Nanobody design against UPF0235 protein CfE428DRAFT_3040

The target was the bacterial UPF0235 protein CfE428DRAFT_3040: MIGKAILRLRIVPNARRSEVVGVHGDAVKVKVQAPAMDGKANEALRDFLAEVLTVPARAVEIVAGEKSRDKVVAIADLETDEARRRLLGKSQP

The starting nanobody, numbered sequentially along its chain, was: QVQLVESGGGLVQAGGSLRLSCTASGYTSSPFLMAWYRQAPGKERELVAAIIIDGGTDYADSVKGRFTISRDNTKNTVSLQMDSLKPEDTAVYYCNAKGWRRGGPLYEDFWGQGTQVTVSS

A model of the two together, with the target as the first chain:
Amino acid sequence: MIGKAILRLRIVPNARRSEVVGVHGDAVKVKVQAPAMDGKANEALRDFLAEVLTVPARAVEIVAGEKSRDKVVAIADLETDEARRRLLGKSQP
Amino acid sequence: QVQLVESGGGLVQAGGSLRLSCTASGYTSSPFLMAWYRQAPGKERELVAAIIIDGGTDYADSVKGRFTISRDNTKNTVSLQMDSLKPEDTAVYYCNAKGWRRGGPLYEDFWGQGTQVTVSS
Repeated sequence: MIGKAILRLRIVPNARRSEVVGVHGDAVKVKVQAPAMDGKANEALRDFLAEVLTVPARAVEIVAGEKSRDKVVAIADLETDEARRRLLGKSQP
Repeated sequence: QVQLVESGGGLVQAGGSLRLSCTASGYTSSPFLMAWYRQAPGKERELVAAIIIDGGTDYADSVKGRFTISRDNTKNTVSLQMDSLKPEDTAVYYCNAKGWRRGGPLYEDFWGQGTQVTVSS
């Protein structure tokens, strides 16, 4: 079975740089270097996640919350626990 | 094949309530996400509420506190309780289910036929 991840994210737009900043409940909290416009912030988020998770950008899709700061993202070929570990490892204390 | 069967739409006065229901059949495993979208004439279809298989939810800002999504993974049924309805909620409401694919695109969308919700002032 090829692994697939579902991540819940809490997005903070208009950041100076994109970065993972911790958790917000069960979600991973992510700052995004992009305006609050849905298309631009979503594109920046996809690119950032692909970079951090070391997957192609096309493997990252926003499946819910396209116009919301509370988003659901699907990721190909990666397990949810591993995806969370990669993201939260970047926010080590 | 996957089929989505919707019910619960209708005409209601502002301030009233409706409950939409949708059952997805034909999946070999539960869809990872079920959702309600809506589309008013001349507007783009928009997400109203979504619920993932582990119970996490997401809502459009315009419906938070008024609408509640829930799902029964045993029956692959998603429901939308709509309270304090406003004329701006008038739209065709579509049930959506997203299931993983084993090849090609990451996931596959299935849609219901839509049910009309009309909120009179």

Every structure and effect described here came from computational prediction, and none was measured.

Round 1. The binder received two replacements, L to W at position 33 in CDR1 and L to W at position 106 in CDR3. L33 had rested on target V63, and L106 on target K4, A74, I75 and A76, all strand residues. With this pair included, the binder was predicted to underperform the starting sequence, which remained the working design. The variant could not be placed reliably on the target. Either indole ring may have been too bulky for a leucine's space.

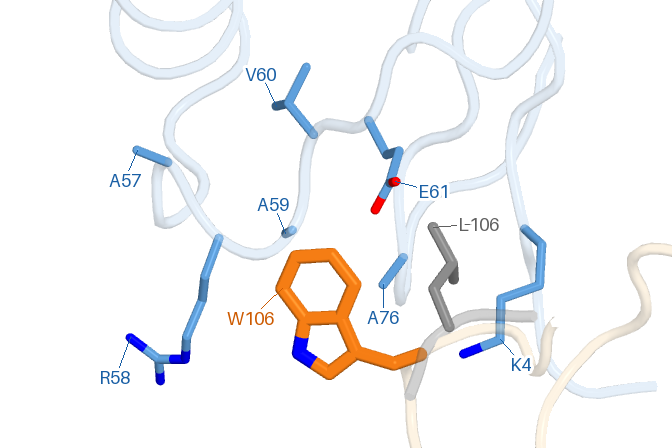
L to W at binder position 106 near target K4, A59, E61 and A76, with the old side chain gray, the new one orange and target residues blue. The close-ups each come from a single predicted structure, whose polar contacts are dashed; the text follows the consensus of the predictions, so the two can differ.

Round 2. The replacements were L to G at position 106 and Y to S at position 107. L106 had covered the target's K4 and A74 to A76, while Y107 had hydrogen-bonded to target E61 and lain against E61 and V63. Together they weakened the predicted interaction and were dropped. No dependable binding arrangement emerged. Shrinking both neighbors probably removed much of the loop's nonpolar contact, though their separate effects were unknown.

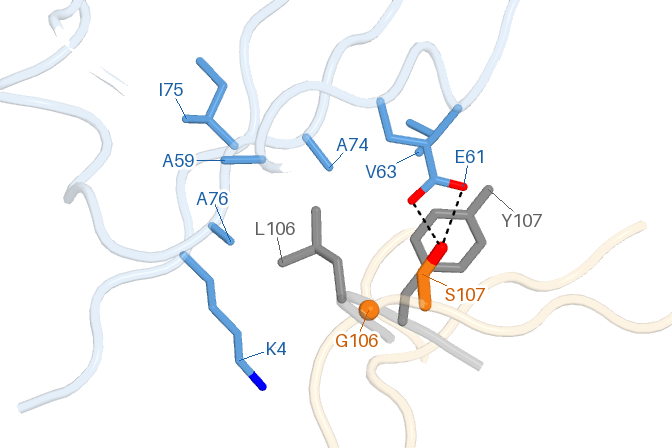
L to G at binder position 106 and Y to S at position 107, with target K4, E61, V63 and A74 to A76.

Round 3. The replacement was Y to M at position 59 in CDR2, where the tyrosine had made no consistent contact with the target. In this variant the predicted interaction was strengthened, and it became the working design. M59 also stayed off the target, but binder F32 gained contact with target V63, and binder L106 with target E61. The flexible methionine may have let the binder settle differently, an indirect effect at most.

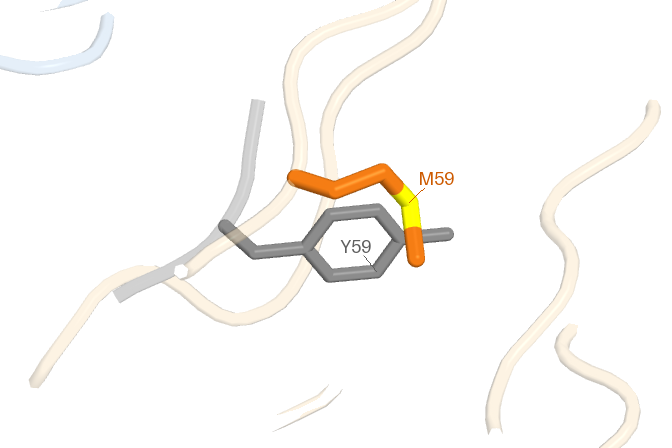
Y to M at binder position 59, with no target residue near enough to draw.

Round 4. The replacement was W to D at position 100 in CDR3. The tryptophan had lain across target K4, I6 and A74. The predicted binding verdict was strongly unfavorable, and W100 stayed. The model found no convincing complex. Although aspartate could in principle pair with the target's lysine, a short, charged side chain probably could not replace a broad ring over this largely nonpolar patch.

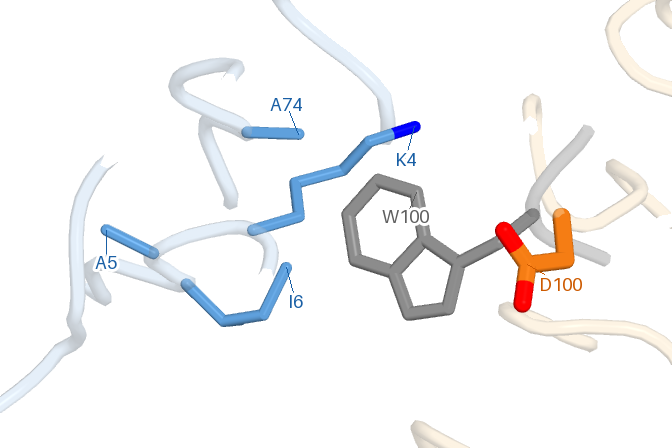
W to D at binder position 100, with target K4, A5, I6 and A74.

Round 5. This round combined I to M at position 52 in CDR2 with L to M at position 106. In the working design, I52 had touched target I6 and R8, and L106 had touched target K4, E61, A74 and A76. With both methionines, the binder was expected to bind less well, so neither was kept. Its placement was uncertain. Methionine preserves hydrophobicity but is unbranched and more flexible, which suggested that shape mattered at one or both sites.

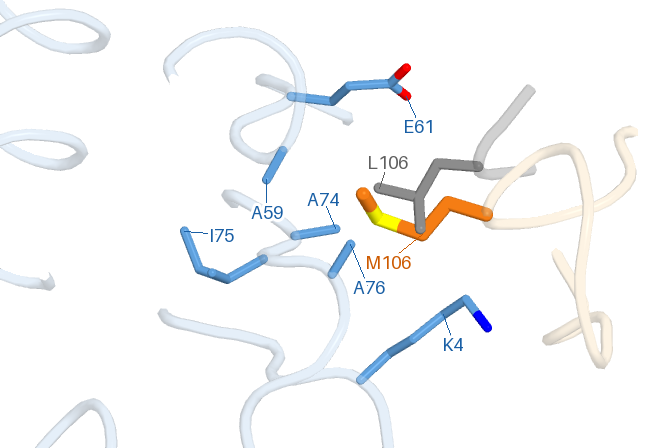
L to M at binder position 106, with target K4, E61 and A74 to A76.

Round 6. The replacement was W to Y at position 100, exchanging the ring that had covered target K4, I6 and A74 for another aromatic. It sharply weakened the modelled interaction and was set aside. There was no trustworthy complex to inspect. Taken with the aspartate result, this suggested that the patch needed the full breadth of the indole, which tyrosine's smaller ring and polar hydroxyl could not supply.

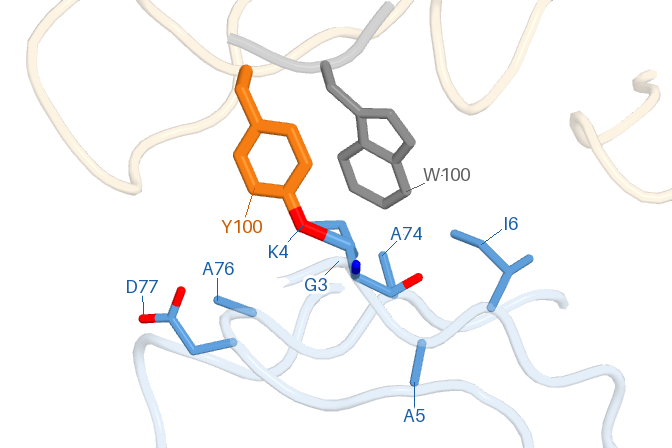
W to Y at binder position 100, with target residues including K4, I6, A74 and A76.

Round 7. The replacements were S to N at position 30 in CDR1 and R to D at position 102 in CDR3. Neither original residue had held a stable contact with the target. In this variant the computed interaction was strengthened, and both entered the working design. N30 and D102 made no regular target contacts either, and binder L106 lost its contact with target E61, so the contacts did not explain the gain. A more negative CDR3 may have suited the target's basic residues, but neither replacement was tested alone.

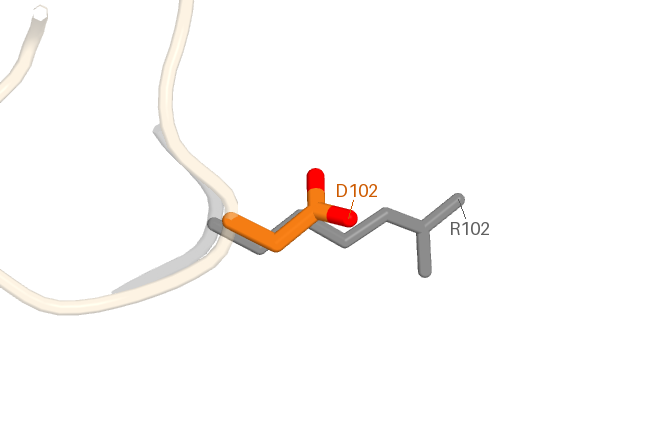
R to D at binder position 102, with no target residue close enough to appear.

Round 8. The replacement was I to Y at position 52, whose isoleucine had sat against I6 and R8 on a target strand. For predicted binding the verdict was very unfavorable, and I52 was retained. The variant had no well-defined position on the target. A long, rigid ring may have crowded a site suited to a compact branched side chain, a reading consistent with the earlier methionine pair.

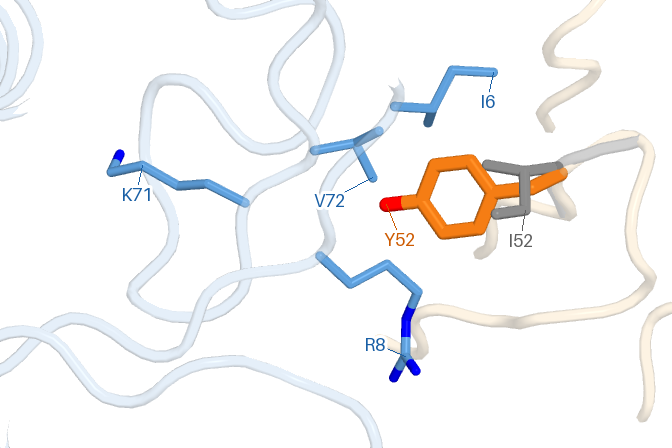
I to Y at binder position 52, laid onto the earlier design's pose, with target I6, R8, K71 and V72.

Round 9. The replacement was L to I at position 106, where leucine had contacted target K4, A74 and A76. With isoleucine there, the binder was predicted to fall far below the working design, which stood unchanged. No reliable complex was obtained. The two residues share size and hydrophobicity, but isoleucine branches nearer the backbone, so the likely problem was its fit against the target or its effect on the shape of CDR3.

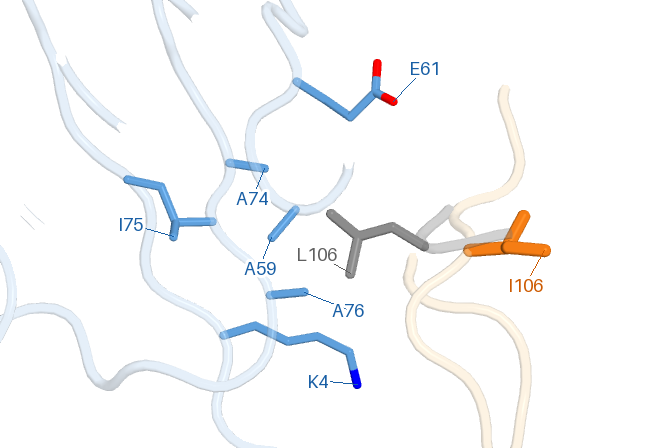
L to I at binder position 106, beside target K4, E61 and A74 to A76.

Round 10. The replacements were L to N at position 33 and L to F at position 106. By then L33 had come to rest on target V72, while L106 lay on target K4, A74 and A76. The pair greatly weakened the predicted interaction and was discarded. The model could not settle on a binding arrangement. A polar amide beside valine and a flat ring in leucine's place were both plausible causes, and this round could not separate them.

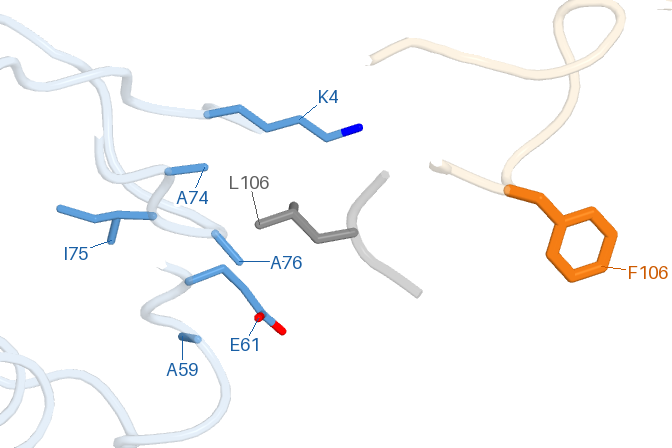
L to F at binder position 106, laid onto the earlier design's pose, with target K4, E61 and A74 to A76.

Round 11. The replacement was L to I at position 33, the CDR1 residue that had leaned on target V72. In this variant the modelled interaction was much weaker, so L33 stayed. Its position on the target was unresolved. As at binder position 106, hydrophobicity alone seemed insufficient, and leucine's particular reach and branching probably mattered.

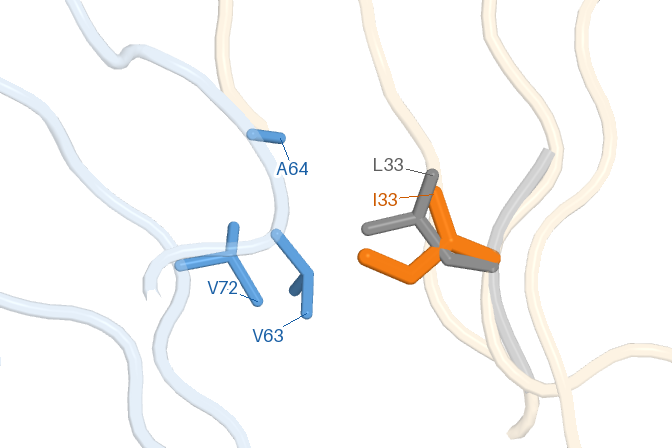
L to I at binder position 33, laid onto the earlier design's pose, with target V63, A64 and V72.

Round 12. The replacement was K to I at position 98 in CDR3, where the lysine had packed against target V63. The computed binding verdict was heavily unfavorable, and K98 was kept. No credible complex formed in the model. Isoleucine might seem a natural partner for valine, but lysine can lend its long hydrocarbon stem while keeping its charge in solvent. The shorter, branched residue may have lacked that reach or disturbed the loop.

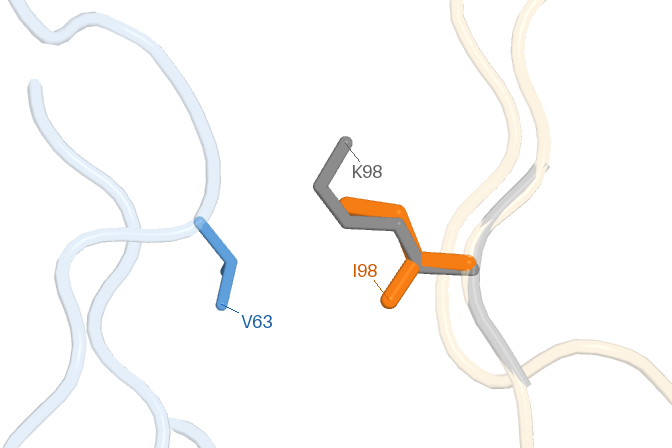
K to I at binder position 98, laid onto the earlier design's pose, with target V63.

Round 13. The replacement was L to T at position 106, altering the side chain that had spanned target K4, A74 and A76. With threonine included, the binder was expected to bind far less well than the working design, and leucine remained. The variant could not be positioned with confidence. Threonine branches early like isoleucine and is also smaller and more polar, so it probably covered the target's alanines poorly.

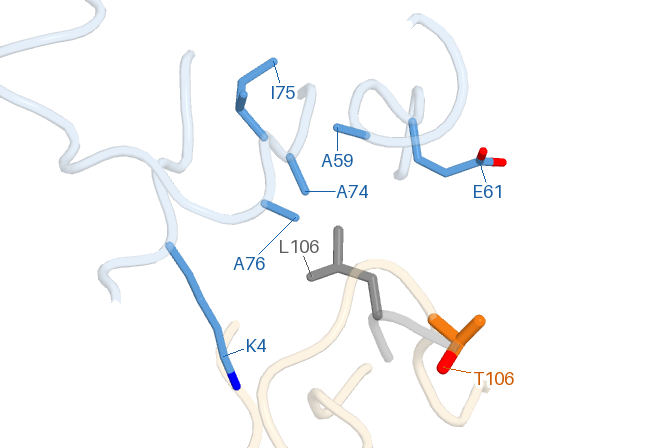
L to T at binder position 106, with target K4, E61 and A74 to A76.

Round 14. The replacement was R to K at position 101 in CDR3. R101 had formed a backbone hydrogen bond with target K4. The change markedly weakened the predicted interaction and was not adopted. It left no dependable complex, and the old contact did not explain why, since lysine preserves both backbone and charge. Arginine's guanidinium group may have helped hold the loop in shape.

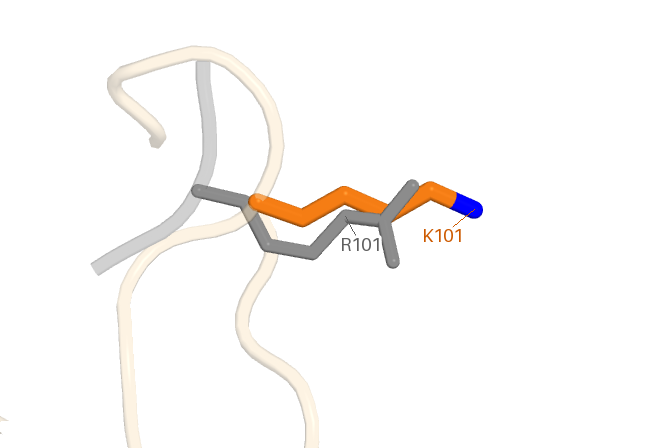
R to K at binder position 101, with no target residue within drawing range.

Round 15. The replacement was L to K at position 106, in place of the leucine that had rested on target K4, A74 and A76. In this variant the computed interaction was severely weakened, and L106 again stayed. The binding arrangement was undetermined. A positive charge beside target K4 could have been repulsive, but uncharged replacements had also fared poorly, so losing leucine's shape was the more general explanation.

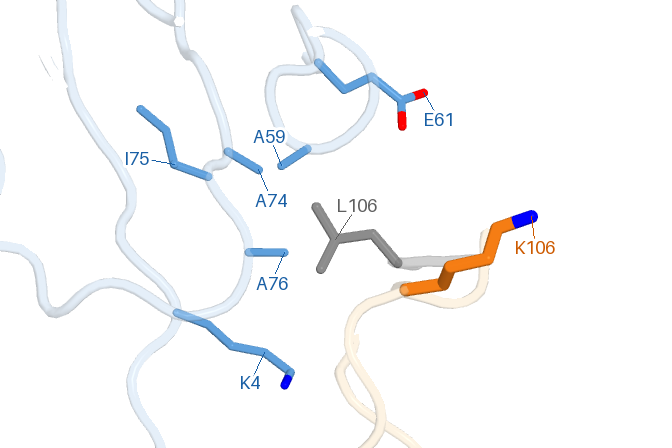
L to K at binder position 106, near target K4, E61 and A74 to A76.

Round 16. The replacement was G to L at position 99, between binder K98 and W100. The glycine had made no lasting contact with the target. The predicted binding verdict was favorable, and L99 joined the working design. The leucine had no steady target partner either, but binder L106 regained its contact with target E61. Replacing glycine restricts the backbone, which may have steadied CDR3 in a useful conformation.

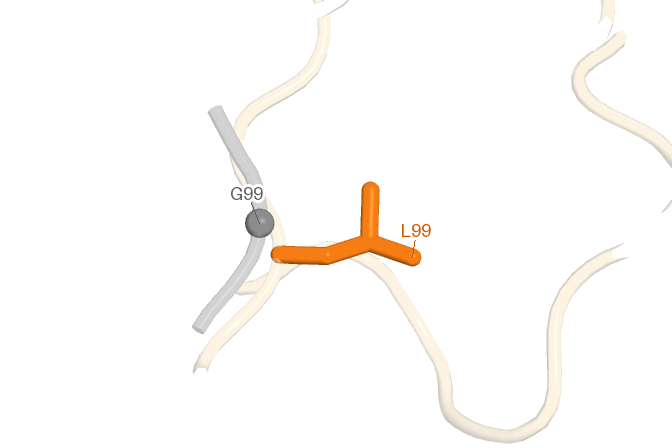
G to L at binder position 99, with no target residue near enough to show.

Round 17. The replacement was L to K at position 33, where leucine now touched both I6 and V72 of the target. With lysine included, the binder was predicted to underperform the working design by a wide margin, and L33 was retained. No reliable placement was found. Burying a charge against two nonpolar residues would be costly, and every variant altered here was consistent with a need for leucine's specific fit.

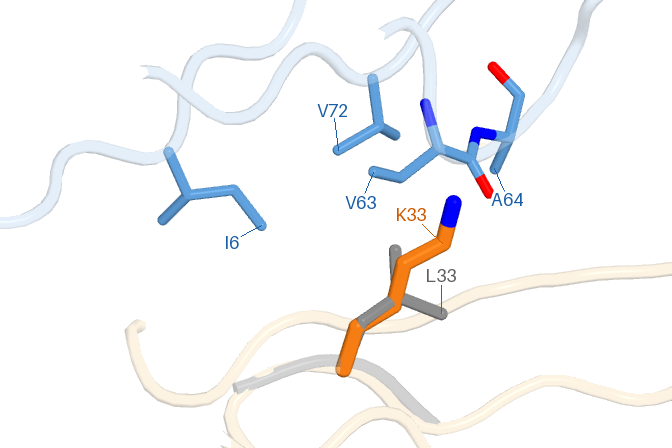
L to K at binder position 33, laid onto the earlier design's pose, with target I6, V63, A64 and V72.

The best design overall came from round 16. It carried S to N at position 30, Y to M at position 59, G to L at position 99 and R to D at position 102. Its predicted binding was far better than that of the starting nanobody, although the modelled interface was only moderately confident. Its sequence was: QVQLVESGGGLVQAGGSLRLSCTASGYTSNPFLMAWYRQAPGKERELVAAIIIDGGTDMADSVKGRFTISRDNTKNTVSLQMDSLKPEDTAVYYCNAKLWRDGGPLYEDFWGQGTQVTVSS

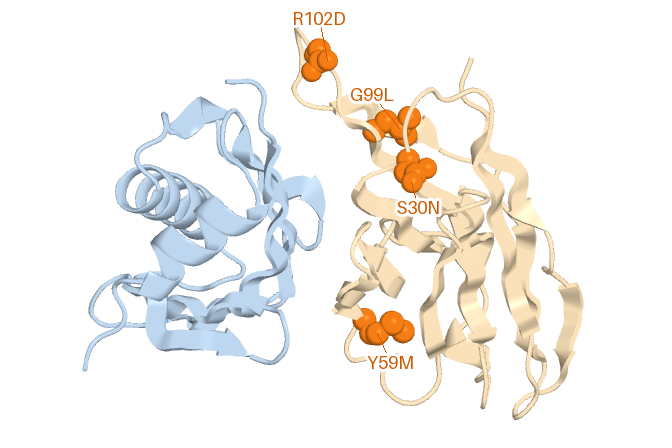
The whole final complex, with the target pale blue, the binder pale orange and the side chains that differ from the start as orange spheres.

The predictions favored a binder that covered the target's strands with closely fitted, mostly nonpolar side chains. In the final model, CDR3 placed the broad ring of W100 on target K4, A5 and A74, the branched L106 on target K4, E61, A74 and A76, and the long K98 and aromatic Y107 on target V63. From the other loops, F32 met target I6, L33 met target I6 and V72, and I52 met target I6 and R8.

Polar contacts surrounded this core. Binder E44, D58, D61 and D102 formed salt bridges with target K67, R8, R69 and K4 respectively, binder K64 paired with target D70, and binder T57 made a backbone hydrogen bond with target R8. Binder D58 and D61 also lay near the like-charged target D70, as did binder K64 near target R10. Of these binder positions only 102 was varied, and only in a pair, so the worth of each contact remained open.

The predictions favored keeping binder L33, I52, K98, W100, R101 and L106, along with Y107 on the weaker evidence of one paired replacement. They argued against putting charges on the nonpolar core, and against even conservative exchanges such as leucine to isoleucine, tryptophan to tyrosine or arginine to lysine at the positions tested. Every predicted gain came from positions that had no steady target contact when they were changed, so the favored approach was to preserve the contacting side chains and vary the loop residues around them.